The target was an MGMT family protein from Alteromonadaceae.

Target sequence: MYLIEDATPAEKYKAILGVVKRVPKGCVATYSQIADIAGLPGRARMVGKALGATFASSEIPWFRVLRADGRIAFGADTHIGKEQAMHLSNETIEVKNMRVNLKLYQWRPESLWGDSTD

Starting binder sequence: MFSLIEKFIKKLAKLNEESSEIARILLEIAVRMENGEISNYEEAQKEFDEAIDKLDENEDKYEDVFDRFDDDEFAAIFAYLGREYNRLREN

The two are predicted to dock like this:
Amino acid sequence: MYLIEDATPAEKYKAILGVVKRVPKGCVATYSQIADIAGLPGRARMVGKALGATFASSEIPWFRVLRADGRIAFGADTHIGKEQAMHLSNETIEVKNMRVNLKLYQWRPESLWGDSTD
Amino acid sequence: MFSLIEKFIKKLAKLNEESSEIARILLEIAVRMENGEISNYEEAQKEFDEAIDKLDENEDKYEDVFDRFDDDEFAAIFAYLGREYNRLREN
Repeated sequence: MYLIEDATPAEKYKAILGVVKRVPKGCVATYSQIADIAGLPGRARMVGKALGATFASSEIPWFRVLRADGRIAFGADTHIGKEQAMHLSNETIEVKNMRVNLKLYQWRPESLWGDSTD
Repeated sequence: MFSLIEKFIKKLAKLNEESSEIARILLEIAVRMENGEISNYEEAQKEFDEAIDKLDENEDKYEDVFDRFDDDEFAAIFAYLGREYNRLREN
């Protein structure tokens, strides 16, 4: 178990963004999943704060992070929500009614695959 | 305005006088961002970040609002507000 609850806020944000960068092209992850992998279980809100702070960075695949049950993180009536859906479609991820089928597209990190050690 | 954000701000505004003031600050900043009317982005960003941190750090104080939204919804709210603010500042 790799909990980092005692880390500084900056270190926590770095851990969160590092996990987001690992979400492969063609895959998605939920806010809660990112928090768990980053060692911050229960801290989905912190993932949201970290992604909000990084909008200026084009290297962070922010658009691959979704709400629970596969919903687009931003509202359908916003420019950012429409942009997120477009980015996902460009990676051949089907978006229907602002929702992605997690059974098909949710990231299964190699370290968690088949009782991996990490 | 993102409808989940509007719903969140309205619920916060009806909880008590302190949360109503936080909701007023968030709404004013969001409206100014949409209208391009921010004259000092560093000050507005600081005020925005402090309001969000106050809500996040005092969850038990604002229990009625936090009970109506799950962590997933709050993550989306915080991500939207931060990214929208930075998008508008950069343009």

All structures and binding effects described here came from computation, not from experiment.

Incorporating D56N/F78W into the starting binder reduced predicted affinity. The mutations removed a negative charge from helix 3 and enlarged an aromatic side chain in helix 5. Neither design had a reliable binding pose, so contacts could not explain the drop, and the start remained the baseline.

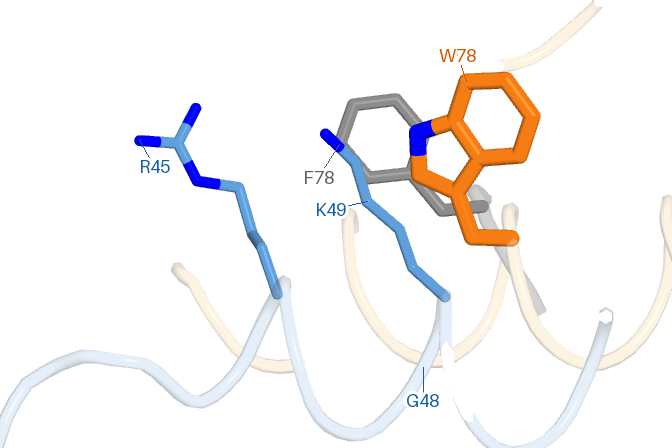
Binder mutation F78W near target R45, G48 and K49, with the old side chain in gray, the new one in orange and target residues in blue. Here and below, any dashes link polar atoms that lie close in one sampled model; a bond that most other predictions lack is treated as absent in the text.

As far as predicted binding went, F2L/D72W was detrimental. It trimmed a loop residue near the binder's N-terminus and replaced an acid in helix 5 with a bulky ring. The pose was still uncertain, leaving the cause unclear.

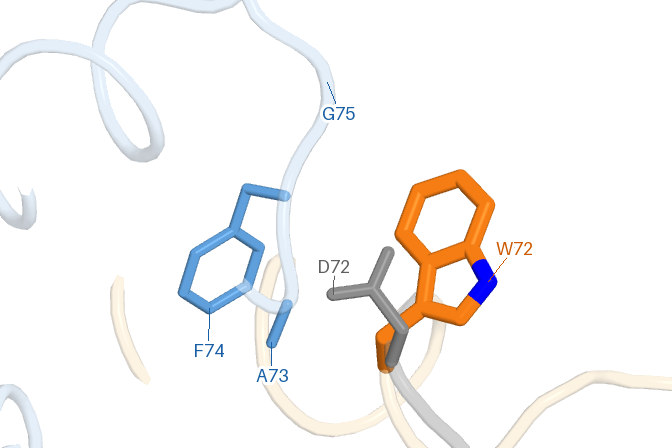
D72W near target A73, F74 and G75, with the old binder laid onto the new pose.

Summary for A79I/Y85L: a predicted improvement, and the new baseline. The binder now had a credible pose, in which I79 on helix 5 rested against target Y31, G48, L51 and F74. A branched hydrocarbon side chain plausibly suited this largely nonpolar patch. L85, on the same helix, made no consistent target contact, but the two mutations' contributions could not be separated.

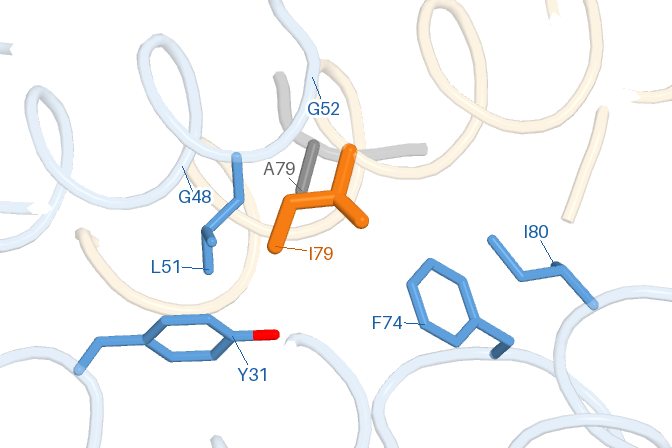
A79I with target Y31, G48, L51, G52, F74 and I80.

I52G/E59Q/R87N seemed to diminish modelled affinity, and the pose became unreliable. In the baseline, binder I52 (helix 3) had touched target Y13 and K49, binder E59 (helix 4) had formed a salt bridge with target R43, and binder R87 (helix 5) had packed against and hydrogen-bonded to target H79. The variant removed a hydrophobic side chain and two charges at once, so no single loss could be blamed.

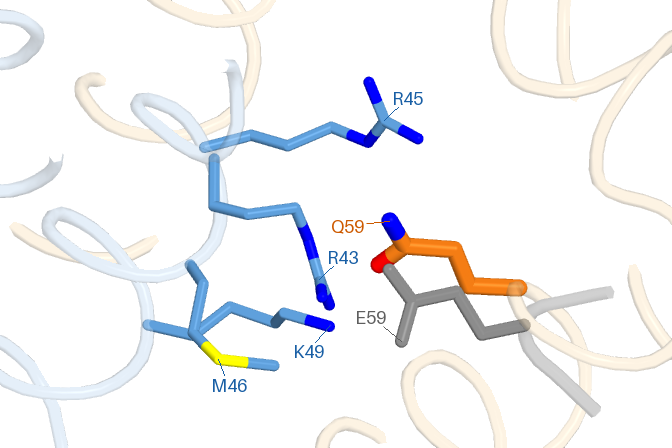
E59Q near target R43, R45, M46 and K49, with the variant laid onto the earlier pose.

With F74L/I79A, the binder was predicted to bind about as tightly as the baseline, which was kept. Binder F74, on helix 5, had lain against target R45 and K49, whereas leucine reached only R45. Alanine at 79 kept target G48 and F74 but lost Y31 and L51. The pose shifted, giving up contacts with target T54 and adding salt bridges from binder D53 and E73 to target K49 and R67, respectively. These may have offset the lost packing, and isoleucine at 79 was evidently not essential.

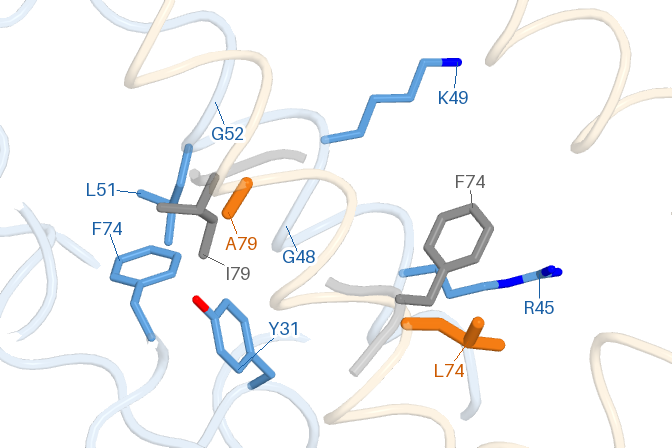
I79A and F74L with target Y31, R45, G48, K49, L51, G52 and F74.

Incorporating E59P/A75S boosted predicted affinity, and both mutations were carried forward. Binder A75, on helix 5, had simply touched target Y31. Serine kept that contact and added hydrogen bonds to the backbone of target A44 and G48, probably because its hydroxyl was small enough to approach the main chain. The binder's F69 backbone also gained a hydrogen bond to target R45. The improvement came despite losing two salt bridges, from binder E59 to target R43 and from binder D67 to target R45. P59 had no stable target contact, although an indirect benefit remained possible.

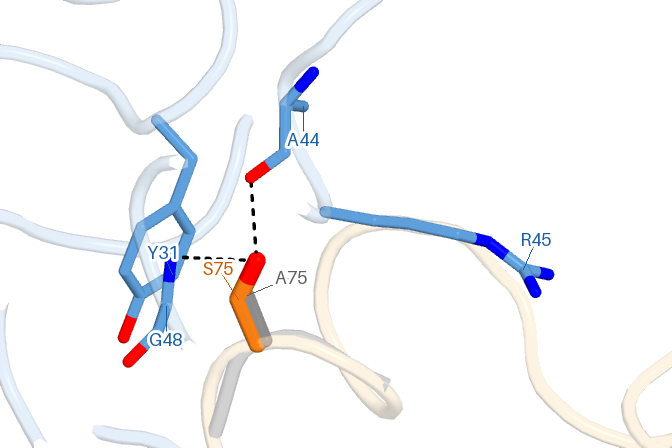
A75S with target Y31, A44, R45 and G48.

For predicted binding, L4E/I52M was strongly detrimental. Binder L4, on helix 1, had rested on target A73, and binder I52 on target K49 and A53. The variant put a charge at the first site and a longer, more flexible chain at the second. No dependable pose remained to show which mattered.

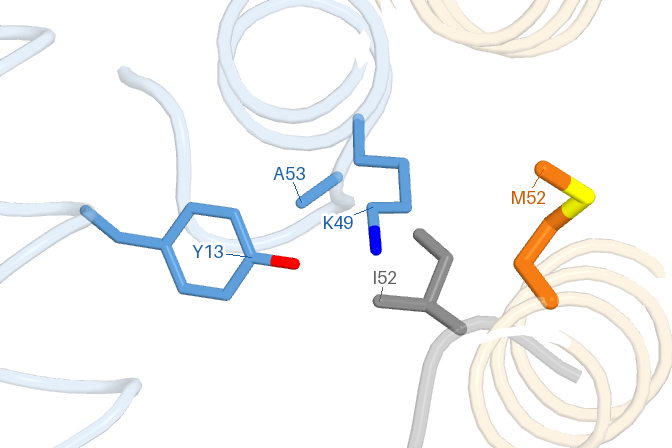
I52M near target Y13, K49 and A53, with the variant laid onto the earlier pose.

Summary for L4E/S75V: a large predicted setback, again without a reliable pose. Valine could not make serine's hydrogen bonds to the backbone of target A44 and G48, and its branching may have crowded the site. L4E was also present, however, so the effect was not isolated.

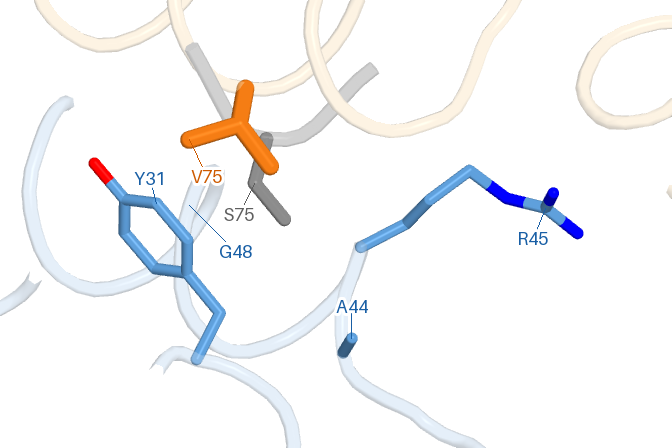
S75V with target Y31, A44, R45 and G48.

F8L/F69P seemed to diminish modelled affinity sharply and left the pose uncertain. Binder F8, on helix 1, had made no lasting target contact, while F69, in the loop before helix 5, had hydrogen-bonded to target R45 through its backbone. Proline restricts backbone shape and may have distorted that loop. Replacing either phenylalanine could also have disturbed the binder's own packing.

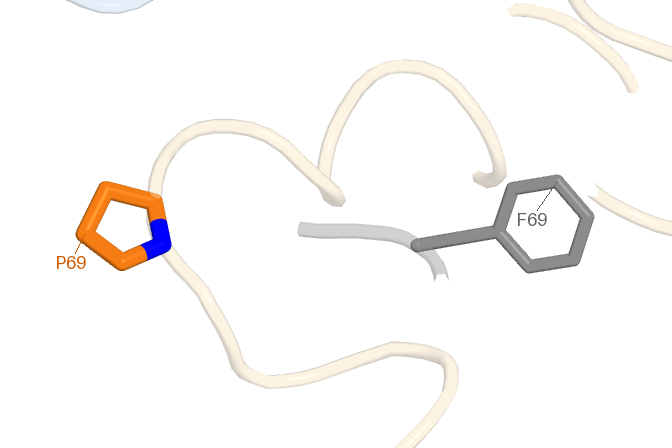
F69P, with the variant laid onto the earlier pose and no target residue close enough to draw.

With F66Y/S75P, the binder was predicted to bind much less tightly. Tyrosine at 66, on helix 4, made fuller contact with target R45 than phenylalanine had. Proline at 75 touched target Y31 and R45 but lost the hydrogen bonds to the target backbone, and contacts with target A73 and T54 disappeared too. New interactions from binder F78 and R83 did not compensate, suggesting that extra packing was a poor substitute for the serine hydroxyl.

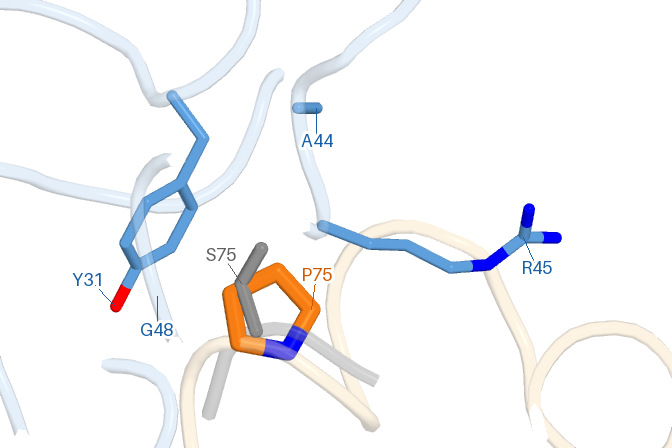
S75P with target Y31, A44, R45 and G48.

Incorporating S75A/F78N greatly reduced predicted affinity. Alanine still touched target Y31 but made no hydrogen bonds, and the contacts with target A73 and T54 were again lost. Because alanine is smaller than serine, this pointed to the missing hydroxyl more than to crowding. Asparagine at 78 may have shared the blame: it still met target K49, but offered less nonpolar surface than phenylalanine for the lysine's hydrocarbon stem.

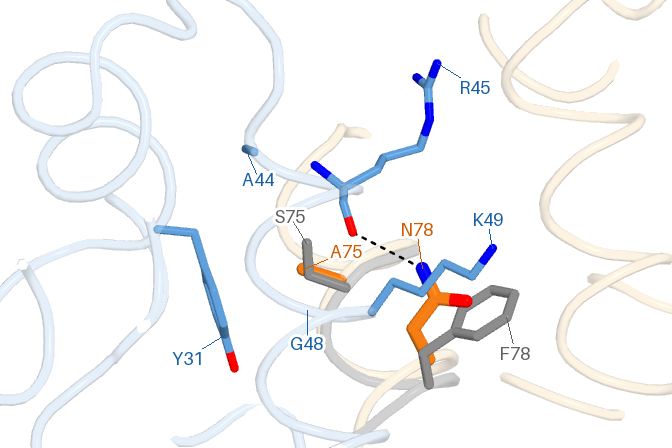
S75A and F78N with target Y31, A44, R45, G48 and K49.

As far as modelled binding went, I52Y/F69L was highly detrimental. Binder position 52 lost its packing on target K49 and A53, and position 69 lost its backbone hydrogen bond to target R45. Both new residues only grazed R45, in a shifted pose. Tyrosine may have fitted poorly in isoleucine's place, and the phenylalanine may have helped hold the loop in shape.

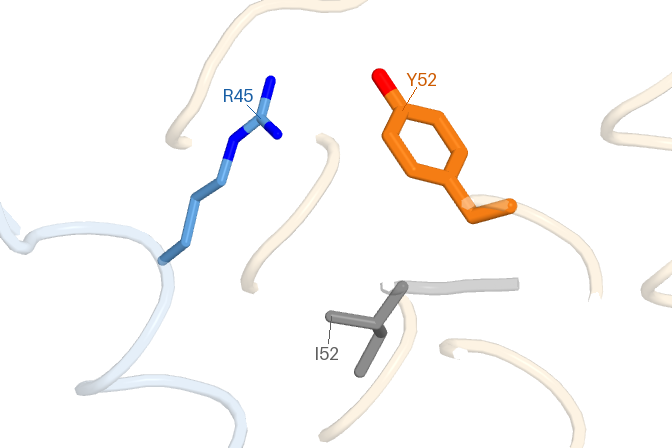
I52Y near target R45, with the old binder laid onto the new pose.

Summary for L4E/F74Y/N86A: a large predicted improvement, with all three mutations entering the baseline. Binder E4 touched target F74 as well as A73, so glutamate was acceptable here despite its presence in two earlier setbacks. Binder Y74 kept the phenylalanine's contacts with target R45 and K49. On helix 5, N86 had made no consistent contact, whereas A86 packed against target F55, as binder I79 and R83 now did too. A small, helix-favoring alanine may have let the helix settle against that ring. Binder S75 also gained a hydrogen bond to the backbone of target R45, while contacts with target T54 were lost. No mutation could be credited alone.

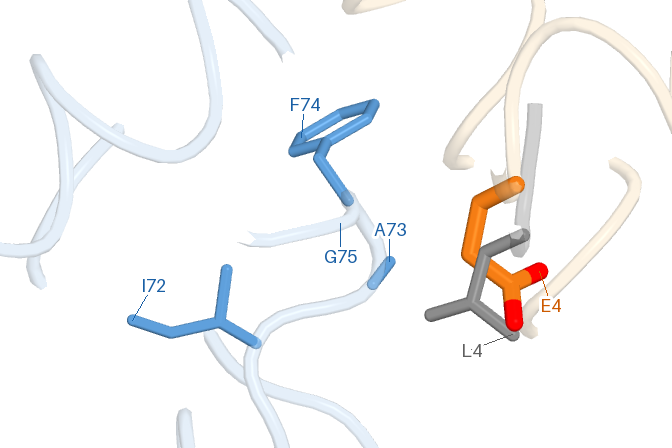
L4E with target I72, A73, F74 and G75.

I52M/E73D seemed to weaken predicted affinity greatly. On helix 5, binder E73 had only brushed target R67, and aspartate formed a salt bridge with it. Methionine at 52, however, traded target Y13 and A53 for K49. Binder E4 also lost target F74, binder D56 lost target P9, and binder E63 lost its salt bridge to target K49. The compact isoleucine may have helped seat helix 3, and the new salt bridge did not make up for the losses.

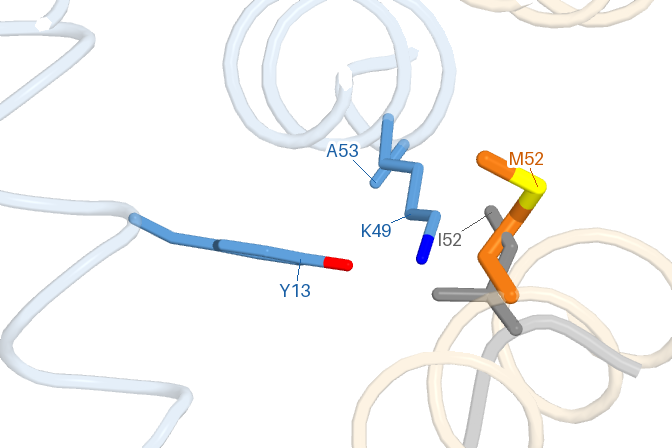
I52M with target Y13, K49 and A53.

With L55W/F78H, the binder was expected to bind far less tightly. Binder L55, on helix 3, had grazed target K49, and tryptophan found no steady contact. Histidine at 78 still met target K49 but was more polar than phenylalanine. Binder helix 1 gained contacts with target D77 and H79, while binder F48 and I52 lost target G52 and Y13, respectively. Either mutation may have unsettled helix 3.

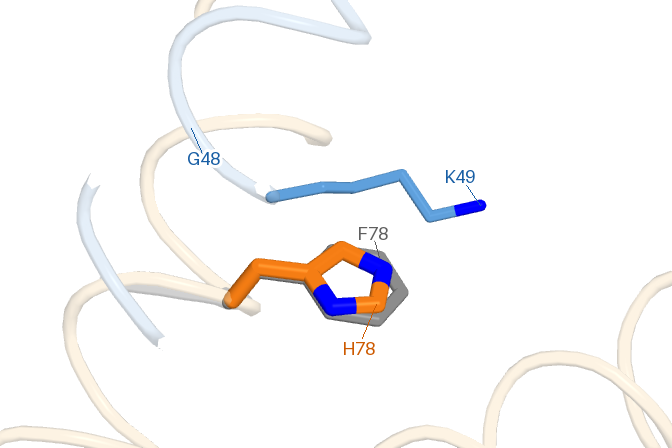
F78H with target G48 and K49.

Incorporating D56F/A86S cut predicted affinity steeply, and no trustworthy pose remained. Binder D56 had packed against target P9 and Y13, hydrogen-bonded to Y13 and formed a salt bridge with target K49. Phenylalanine could supply neither polar interaction. Serine at 86 also put a hydroxyl where alanine had met the nonpolar target F55, so both mutations were plausible causes.

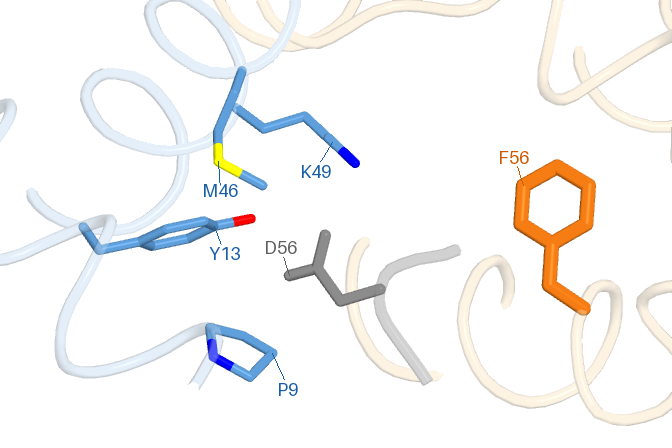
D56F near target P9, Y13, M46 and K49, with the variant laid onto the earlier pose.

For predicted binding, E73D/S75V/Y80N was very detrimental. It shortened the acid near target R67, removed the hydroxyl that bonded to the backbone of target A44, R45 and G48, and took away the helix 5 ring that had rested on target F74. Without a reliable pose these effects could not be separated, but the result matched the other replacements of binder S75.

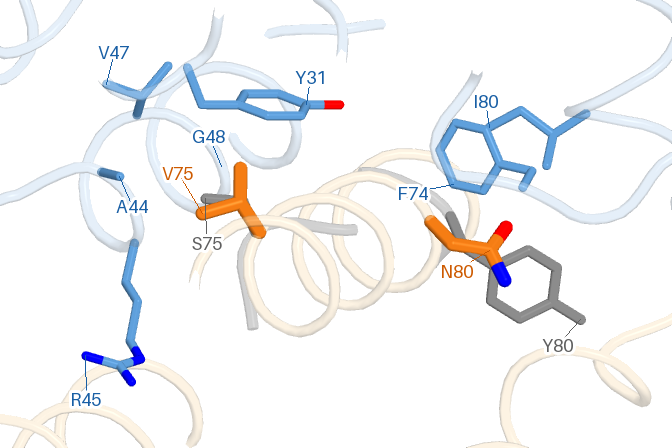
S75V and Y80N with target Y31, A44, R45, V47, G48, F74 and I80.

Summary for M33L/I52M/F78A: a major predicted setback, with an uncertain pose. Binder M33, on helix 2, had no regular target contact. The other two mutations replaced the isoleucine against target Y13 and A53 and removed the ring against target K49, so lost packing was a likely cause.

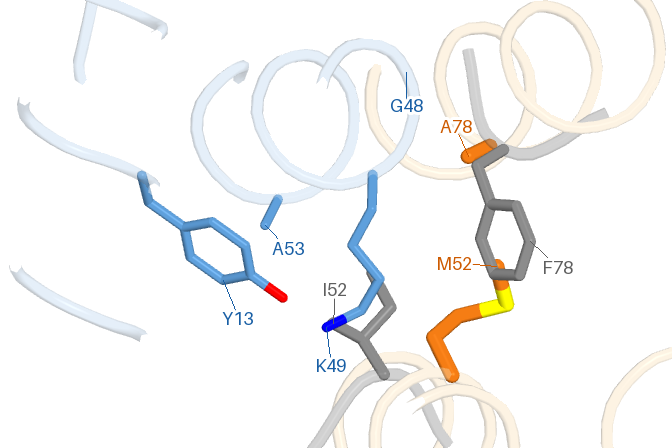
I52M and F78A with target Y13, G48, K49 and A53.

E63L/D67A/S75D seemed to diminish modelled affinity severely, and the pose was again unreliable. On helix 4, binder E63 had formed salt bridges with target R45 and K49, and binder D67 had lightly touched R45. The variant removed both acids from beside these basic residues. Aspartate at 75 was also larger than serine and, when charged, could not donate a side-chain hydrogen bond to the target backbone.

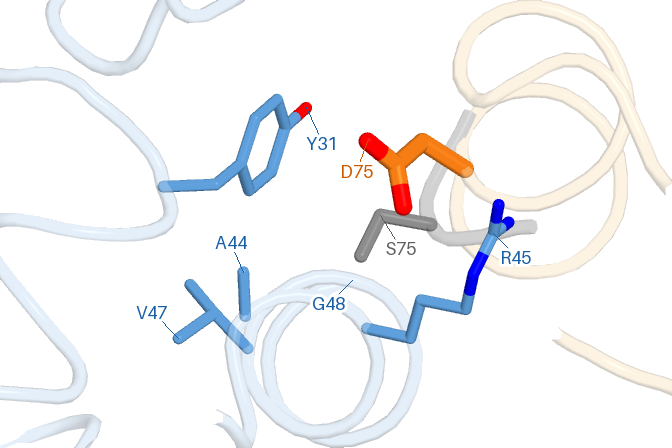
S75D with target Y31, A44, R45, V47 and G48.

The best design overall carried L4E/E59P/F74Y/A75S/A79I/Y85L/N86A. It was predicted to bind far better than the start, with a confidently modelled interface.

Final binder sequence: MFSEIEKFIKKLAKLNEESSEIARILLEIAVRMENGEISNYEEAQKEFDEAIDKLDENPDKYEDVFDRFDDDEYSAIFIYLGRELARLREN

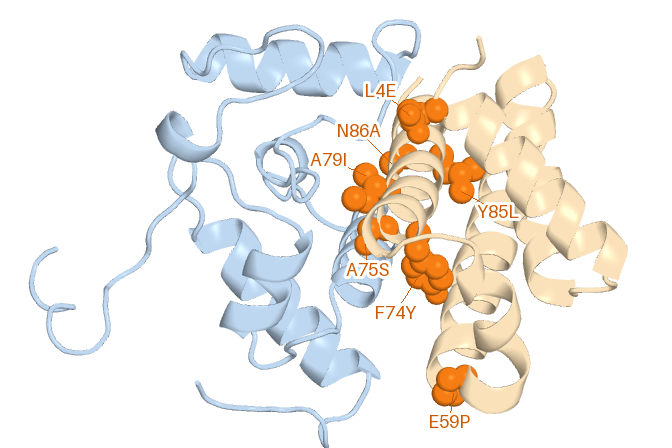
The final complex, with the target in pale blue, the binder in pale orange and side chains that differ from the start as orange spheres.

The predictions favored a binder whose helix 5 carried most of the interface, with serine at 75 bonding to the backbone of target A44, R45 and G48. Around it, they favored aromatics at binder 74 and 78 against target R45 and K49, and at 80 against target F74. Binder I79 covered the nonpolar patch of target Y31, L51, F55 and F74, although alanine was tolerated alongside F74L. Further along, alanine at 86 suited target F55, and binder R83 and R87 reached target E83 and H79, respectively.

The favored design also placed the compact I52 against target Y13 and A53, and met the target's basic residues with acids: binder D56, E63, D70 and D71 formed salt bridges among target R45, K49 and R67. The predictions argued against replacing binder S75, I52, D56, F69 or F78, and against stripping the acids from helix 4. Every variant changed several residues, so these preferences were inferences, best supported at binder positions 52, 75 and 78.